Client: How does a small helical binder grip a surface where aromatic rings sit among amides, charges and exposed backbone? The target is a Cyanovirin-N domain-containing protein from Fusarium.

Target sequence: MRPLSLLMALLPLSGAVKFELIKGTCDTGFHPEVPGSWSYGLIKRVGDDGCSGCNLQMERSDGVWYGRSPCNPCDGGIIYEFVPNGSGRNIYRAGNRNQIIGHCEGRNGPNSVCNGWNYSCSGAIHYICSVDEC

Starting minibinder, 66 residues: DIFNALVLMTNKELDELYEEVLKLEKDEKMKKILREFYRDYKEEGDAGQSMAFIYLIKKIIEKNLQ

Consultant: It has to cover nonpolar surface while giving partners to the polar groups it removes from water. Every structure and outcome we discuss is computed, with the predicted interface judged in place of any measurement.

Client: What does V7S/Y55I do, in binder helices 1 and 4?

Consultant: It underperforms the start by a wide margin in silico. Binder Val7 originally rests against target Asn55 and Gln57, while binder Tyr55 covers target Val34 and Trp38 and hydrogen-bonds to the Pro35 backbone. The variant has no reliable predicted placement. Lost nonpolar coverage is a plausible cause, at either position. The start remains the template, our best design so far.

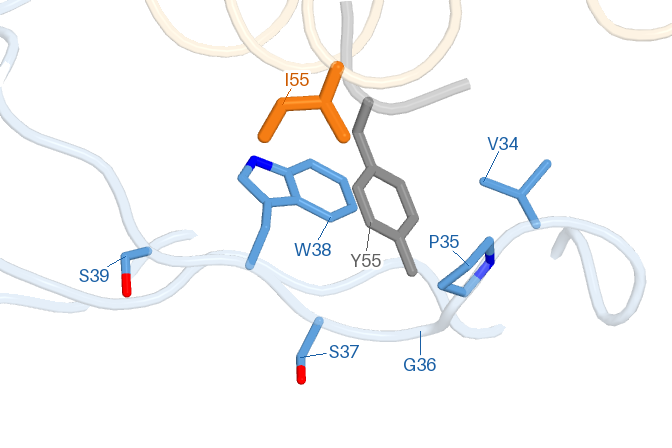
Binder substitution Y55I, with the old side chain gray, the new one orange, and target residues including Val34, Pro35 and Trp38 blue. Here and below, any dashes link polar atoms that lie close in one sampled model; the text counts only contacts that most of the models share.

Client: And D40P/L56F, in helices 3 and 4?

Consultant: That variant is level with the template. Proline keeps binder Asp40's contact with target Trp117 but loses its hydrogen bond, and Phe56 meets target Val34 as leucine does. A new hydrogen bond from binder Glu36 to target His31 may compensate. Neither substitution is kept.

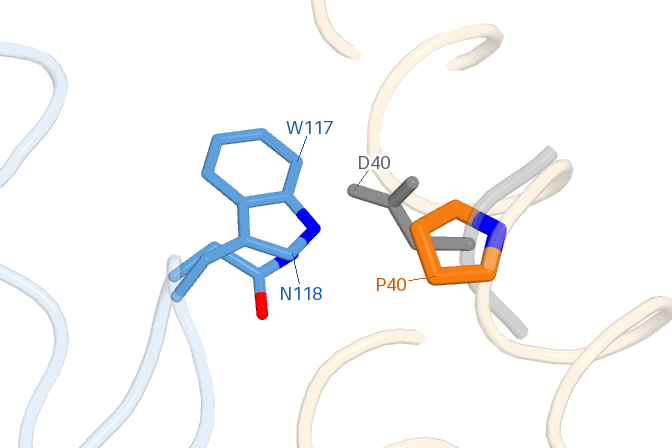
D40P beside target Trp117 and Asn118.

Client: What about T10Y/Y55V, pairing the loop after helix 1 with helix 4?

Consultant: It underperforms severely in silico. In the template, binder Thr10 touches target Asp75, but the variant's docking is too uncertain to describe. Both variants with a branched aliphatic residue at binder position 55 fare badly, suggesting that the ring matters, although neither isolates it.

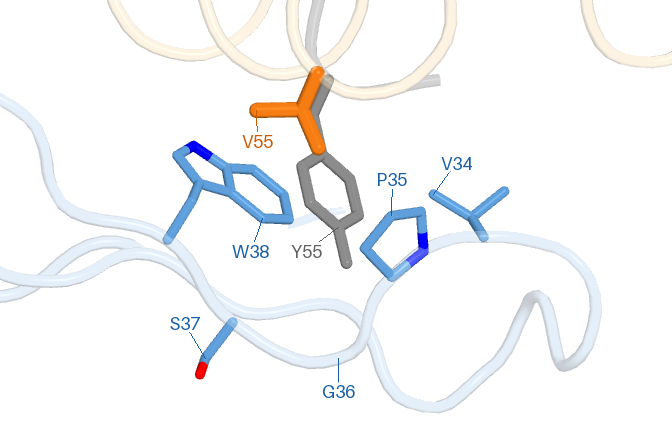
Y55V with the target stretch from Val34 to Trp38.

Client: How does F37Y fare, in helix 3?

Consultant: It makes no appreciable difference. Binder Phe37 lies against target His31, and tyrosine keeps that contact while also reaching target Asn118. The hydroxyl seems to add little, so phenylalanine stays.

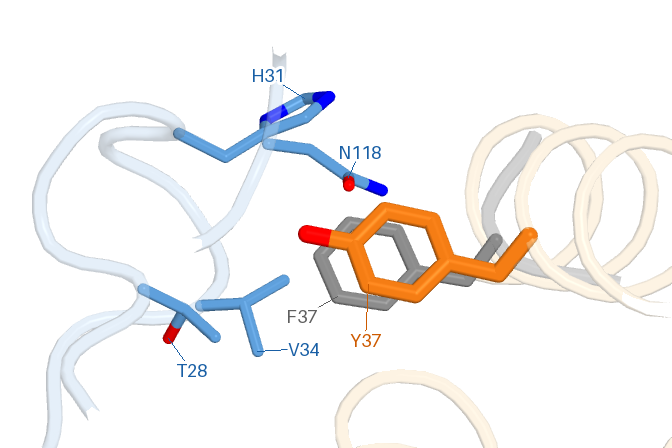
F37Y among target Thr28, His31, Val34 and Asn118.

Client: What about A47I, in helix 4?

Consultant: This variant outperforms the template in silico. Binder Ala47 offers a backbone hydrogen bond to target Cys51. Isoleucine preserves it and nestles against target Leu42, Cys51, Cys54 and Asn55. Covering this largely nonpolar patch probably outweighs losses elsewhere, including binder Ser50's hydrogen bond to target Asn55. A47I joins the template.

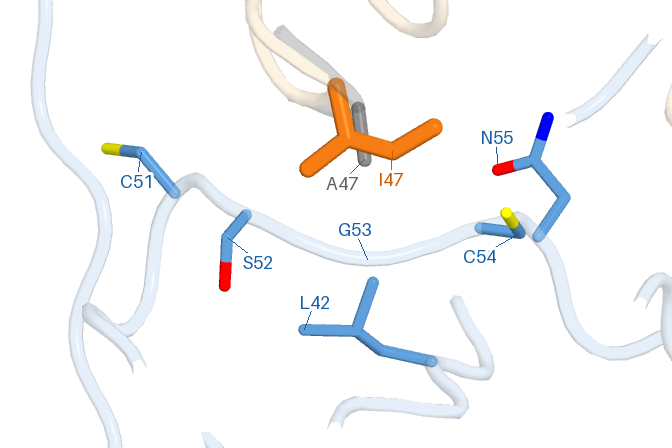
A47I near target Leu42, Cys51, Cys54 and Asn55.

Client: And N4E/Q49I, in helices 1 and 4?

Consultant: In silico, it underperforms heavily and is dropped. The template's Asn4 hydrogen-bonds with target Gln57 and the Met58 backbone, while its Gln49 bonds to target Asn118 and leans on Tyr119. No dependable arrangement emerges for the variant. Disrupted polar pairing could be responsible, as could a new negative charge near target Glu59.

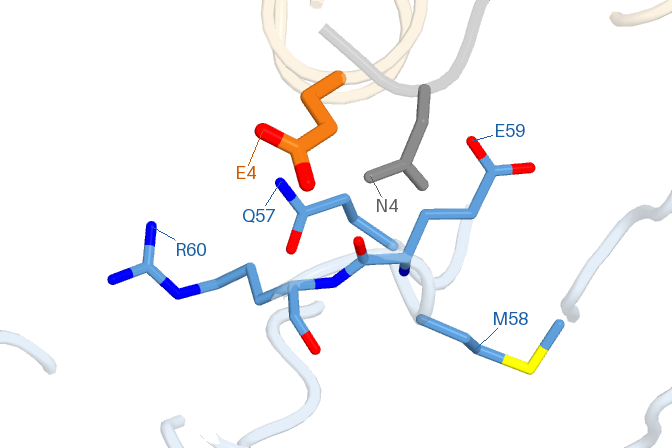
N4E alongside target Gln57, Met58, Glu59 and Arg60.

Client: What happens with S50Q/M51Q, both in helix 4?

Consultant: The pair outperforms the template in silico, and both carry forward. Binder Ser50 has no steady partner, whereas Gln50 hydrogen-bonds to target Asn55. Binder Met51 lies against target Cys26, Trp38 and Tyr40. Gln51 keeps the aromatic contacts and adds hydrogen bonds to target Trp38, Asn55 and the Gly41 backbone. Glutamine seems suited here because it has methionine's reach with a tip that donates and accepts hydrogen bonds, though this variant cannot divide the credit.

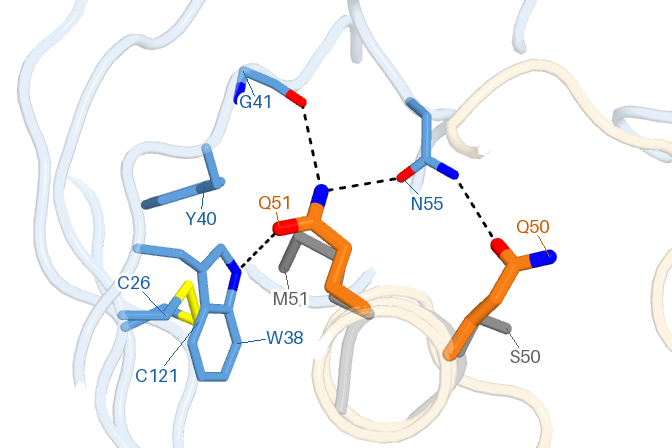
M51Q and S50Q with target Trp38, Tyr40, Gly41 and Asn55.

Client: What does F37Y do on this template?

Consultant: The result is again a tie. Either ring touches target His31 and Asn118, and tyrosine adds a hydrogen bond to target Thr28. That bond may only repay the cost of taking the hydroxyl out of water. The template is unchanged.

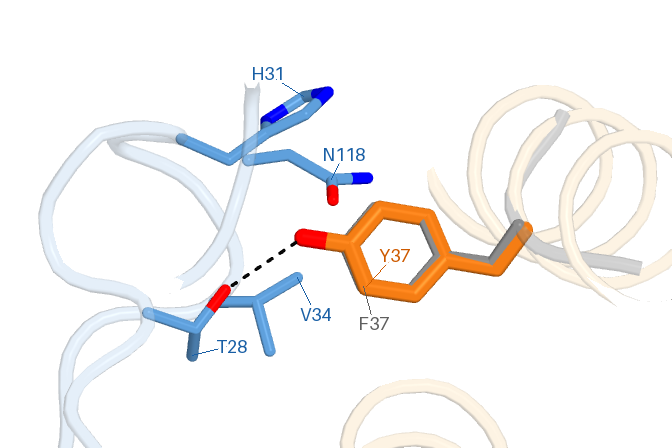
F37Y shown with target Thr28, His31 and Asn118.

Client: And N11H/F37Y, which adds a substitution in helix 2?

Consultant: It performs about as well as the template and is not adopted. Binder His11 reproduces Asn11's hold on target Asp75, including backbone and side-chain hydrogen bonds, while Tyr37 again reaches target Thr28. Histidine looks like an even exchange in this setting.

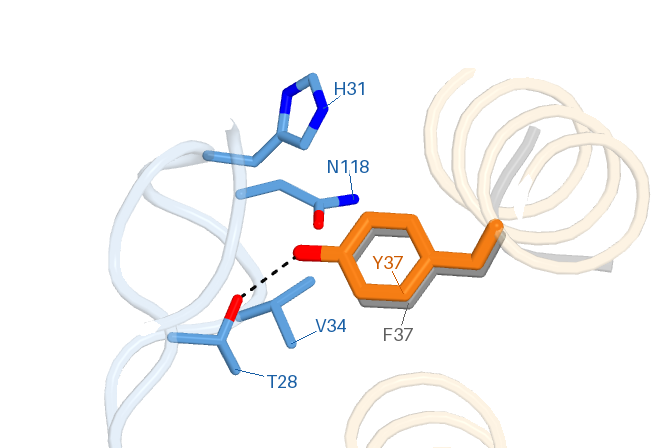
F37Y next to target Thr28, His31, Val34 and Asn118.

Client: How about L8G/K29I, in the loop after helix 1 and in helix 3?

Consultant: That combination underperforms in silico. Binder Leu8 sits against target Gln57 and Tyr66, with its backbone bonded to target Arg68; glycine merely grazes Gln57. Binder Ile29 still touches target Glu33 but cannot form lysine's salt bridge. Either loss could matter, and both original residues stay.

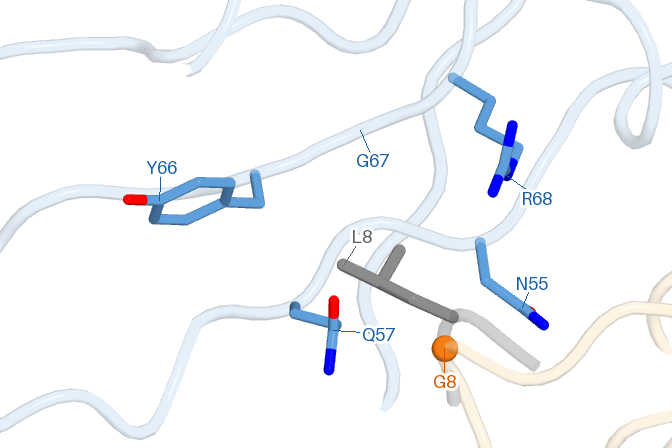
L8G facing target Gln57, Tyr66 and Arg68.

Client: What does D40L do, in helix 3?

Consultant: The outcome is essentially unchanged. Binder Asp40 only brushes target Asn118 in this template. Leucine makes fuller contact, and binder Glu44 gains a hydrogen bond to target Trp117, without evident net benefit. The position appears tolerant, and aspartate remains.

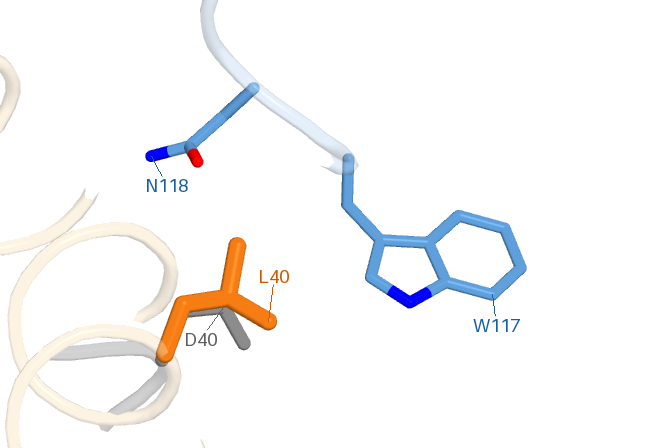
D40L near target Trp117 and Asn118.

Client: And L8K, back in the loop?

Consultant: Lysine underperforms by a large margin in silico. It keeps leucine's contact with target Gln57 but loses target Tyr66 and the backbone bond to Arg68. Binder Asn4 also loses its backbone bond to target Gln57. This substitution isolates the value of binder Leu8, whose nonpolar side chain probably seats the loop. A positive charge near target Arg68 may add a further penalty.

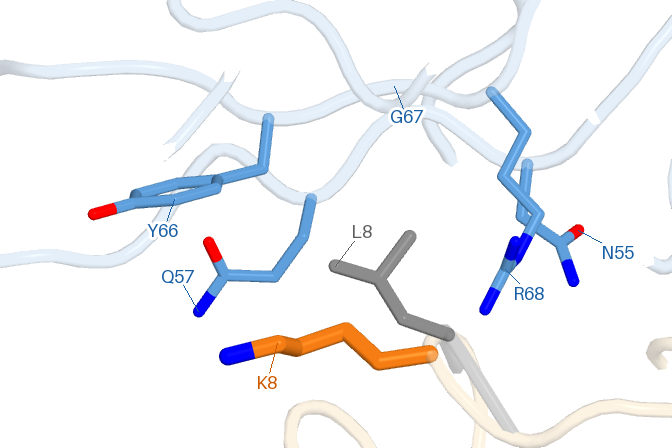
L8K with target Gln57, Tyr66 and Arg68.

Client: What about N11H/I47A, in helices 2 and 4?

Consultant: It outperforms in silico and becomes the template. Binder His11 retains asparagine's contacts with target Asp75, while Ala47 gives up isoleucine's close fit and the backbone bond to target Cys51. Elsewhere, binder Gln51 settles against target Asn55, binder Asp40 bonds to target Asn118, and binder Tyr55 bonds to the target's Pro35 backbone.

Client: How does that square with the earlier A47I result?

Consultant: The contacts do not fully explain it. With the glutamines now present, a smaller residue may let helix 4 sit differently. N11H looks neutral alongside F37Y, but neither substitution is isolated here.

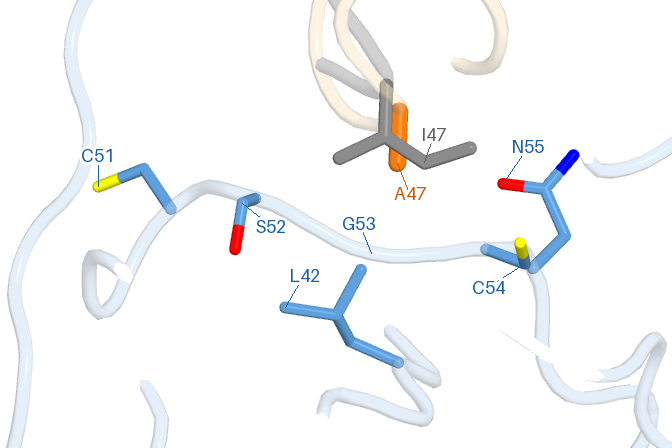
I47A beside target Leu42, Cys51, Gly53 and Asn55.

Client: How does Q51M/A52V fare, in helix 4?

Consultant: The variant underperforms in silico and is set aside. Methionine keeps binder Gln51's contact with target Trp38, Tyr40 and Asn55 but loses its hydrogen bonds. Binder Val52 touches target Trp38 and Tyr119, just as alanine does. The missing amide is the likelier cause, although valine's bulk may contribute.

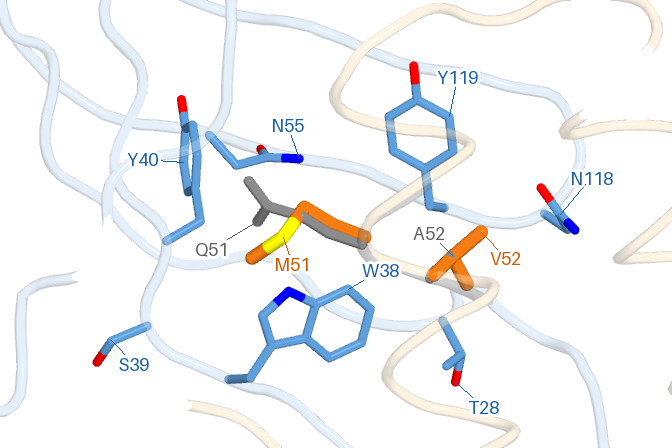
Q51M and A52V among target Trp38, Tyr40, Asn55 and Tyr119.

Client: And Q50E/Q51M, in the same helix?

Consultant: It underperforms sharply in silico. Binder Glu50 hydrogen-bonds to target Asn55, which Gln50 now hardly reaches, but Met51 again lacks glutamine's polar network. As in the previous variant, binder Val7 loses its backbone bond to target Asn55, and binder His11 its side-chain bond to target Asp75. Partly burying glutamate's charge might explain the steeper decline. Both glutamines stay.

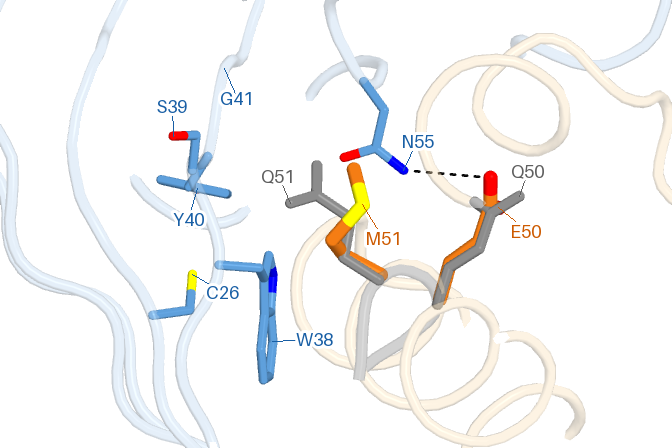
Q51M and Q50E near target Trp38, Tyr40, Gly41 and Asn55.

Client: What does L8S/D40E do, in the loop and helix 3?

Consultant: Against the template, it underperforms in silico. Binder Ser8 only skims target Arg68, giving up leucine's other contacts and its backbone bond. Binder Glu40 trades aspartate's hydrogen bond to target Asn118 for contact with Trp117. Since position 40 tolerates other substitutions, losing Leu8 is the more probable cause.

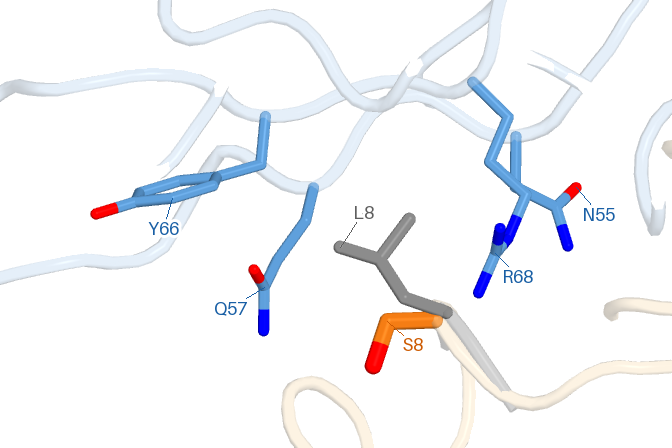
L8S alongside target Asn55, Gln57, Tyr66 and Arg68.

Client: And K12S/Y55F, in helices 2 and 4?

Consultant: It roughly matches the template, which stays. Lysine and serine alike make only glancing contact with target Asp75. Binder Phe55 keeps tyrosine's contacts with target Thr28, Val34, Gly36 and Trp38 and adds Ser37. The hydroxyl's bond to the target's Pro35 backbone disappears, while binder Lys59 gains one there. The ring therefore seems more important than the hydroxyl.

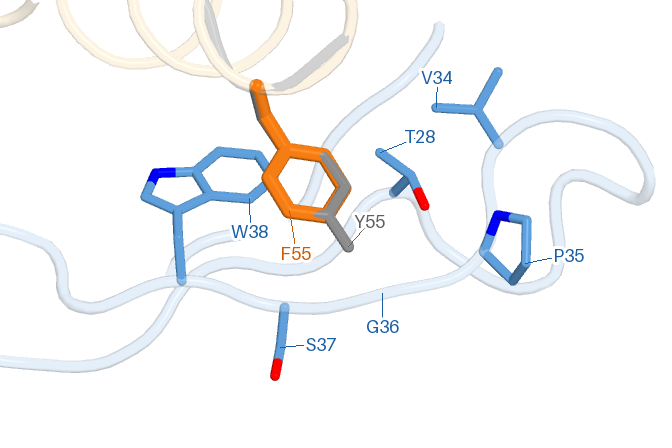
Y55F with target Thr28, Val34, Pro35 and Trp38.

Client: Which design comes out best overall?

Consultant: The one carrying N11H/S50Q/M51Q, with position 47 back at alanine. It far outperforms the start in silico, and its interface is predicted with confidence.

Final sequence: DIFNALVLMTHKELDELYEEVLKLEKDEKMKKILREFYRDYKEEGDAGQQQAFIYLIKKIIEKNLQ

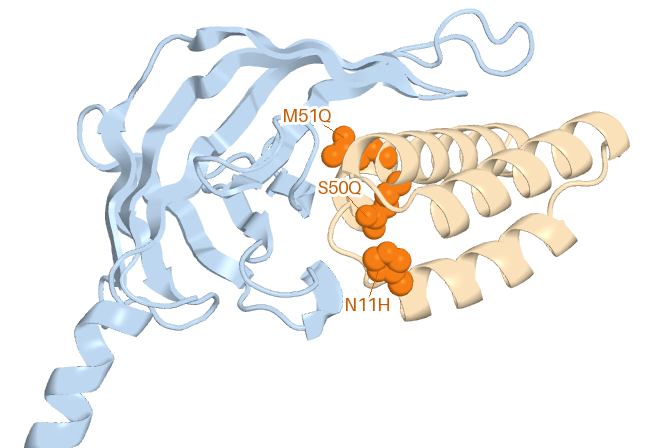
The whole final complex, with the target pale blue, the binder pale orange, and side chains that differ from the start as orange spheres.

Client: So what does this target want from a binder?

Consultant: The predictions favor leucine at binder position 8, against target Gln57 and Tyr66, with its backbone bonded to Arg68. At binder position 51 they favor glutamine, which lies along target Trp38 and Tyr40 while satisfying nearby polar groups. At binder position 55 they favor an aromatic ring over target Val34 and Trp38. Only the leucine has support from a lone substitution; the others are inferred from pairs.

Around that core, the favored designs have histidine or asparagine at binder position 11 for target Asp75, and retain binder Lys29 opposite target Glu33. Binder position 37 accepts phenylalanine or tyrosine, position 40 is permissive, and the preferred size at 47 appears to depend on its neighbors. The predictions argue against small or charged residues at binder position 8, branched aliphatics at 55, a return to methionine at 51, especially with glutamate at 50, and the combination N4E/Q49I.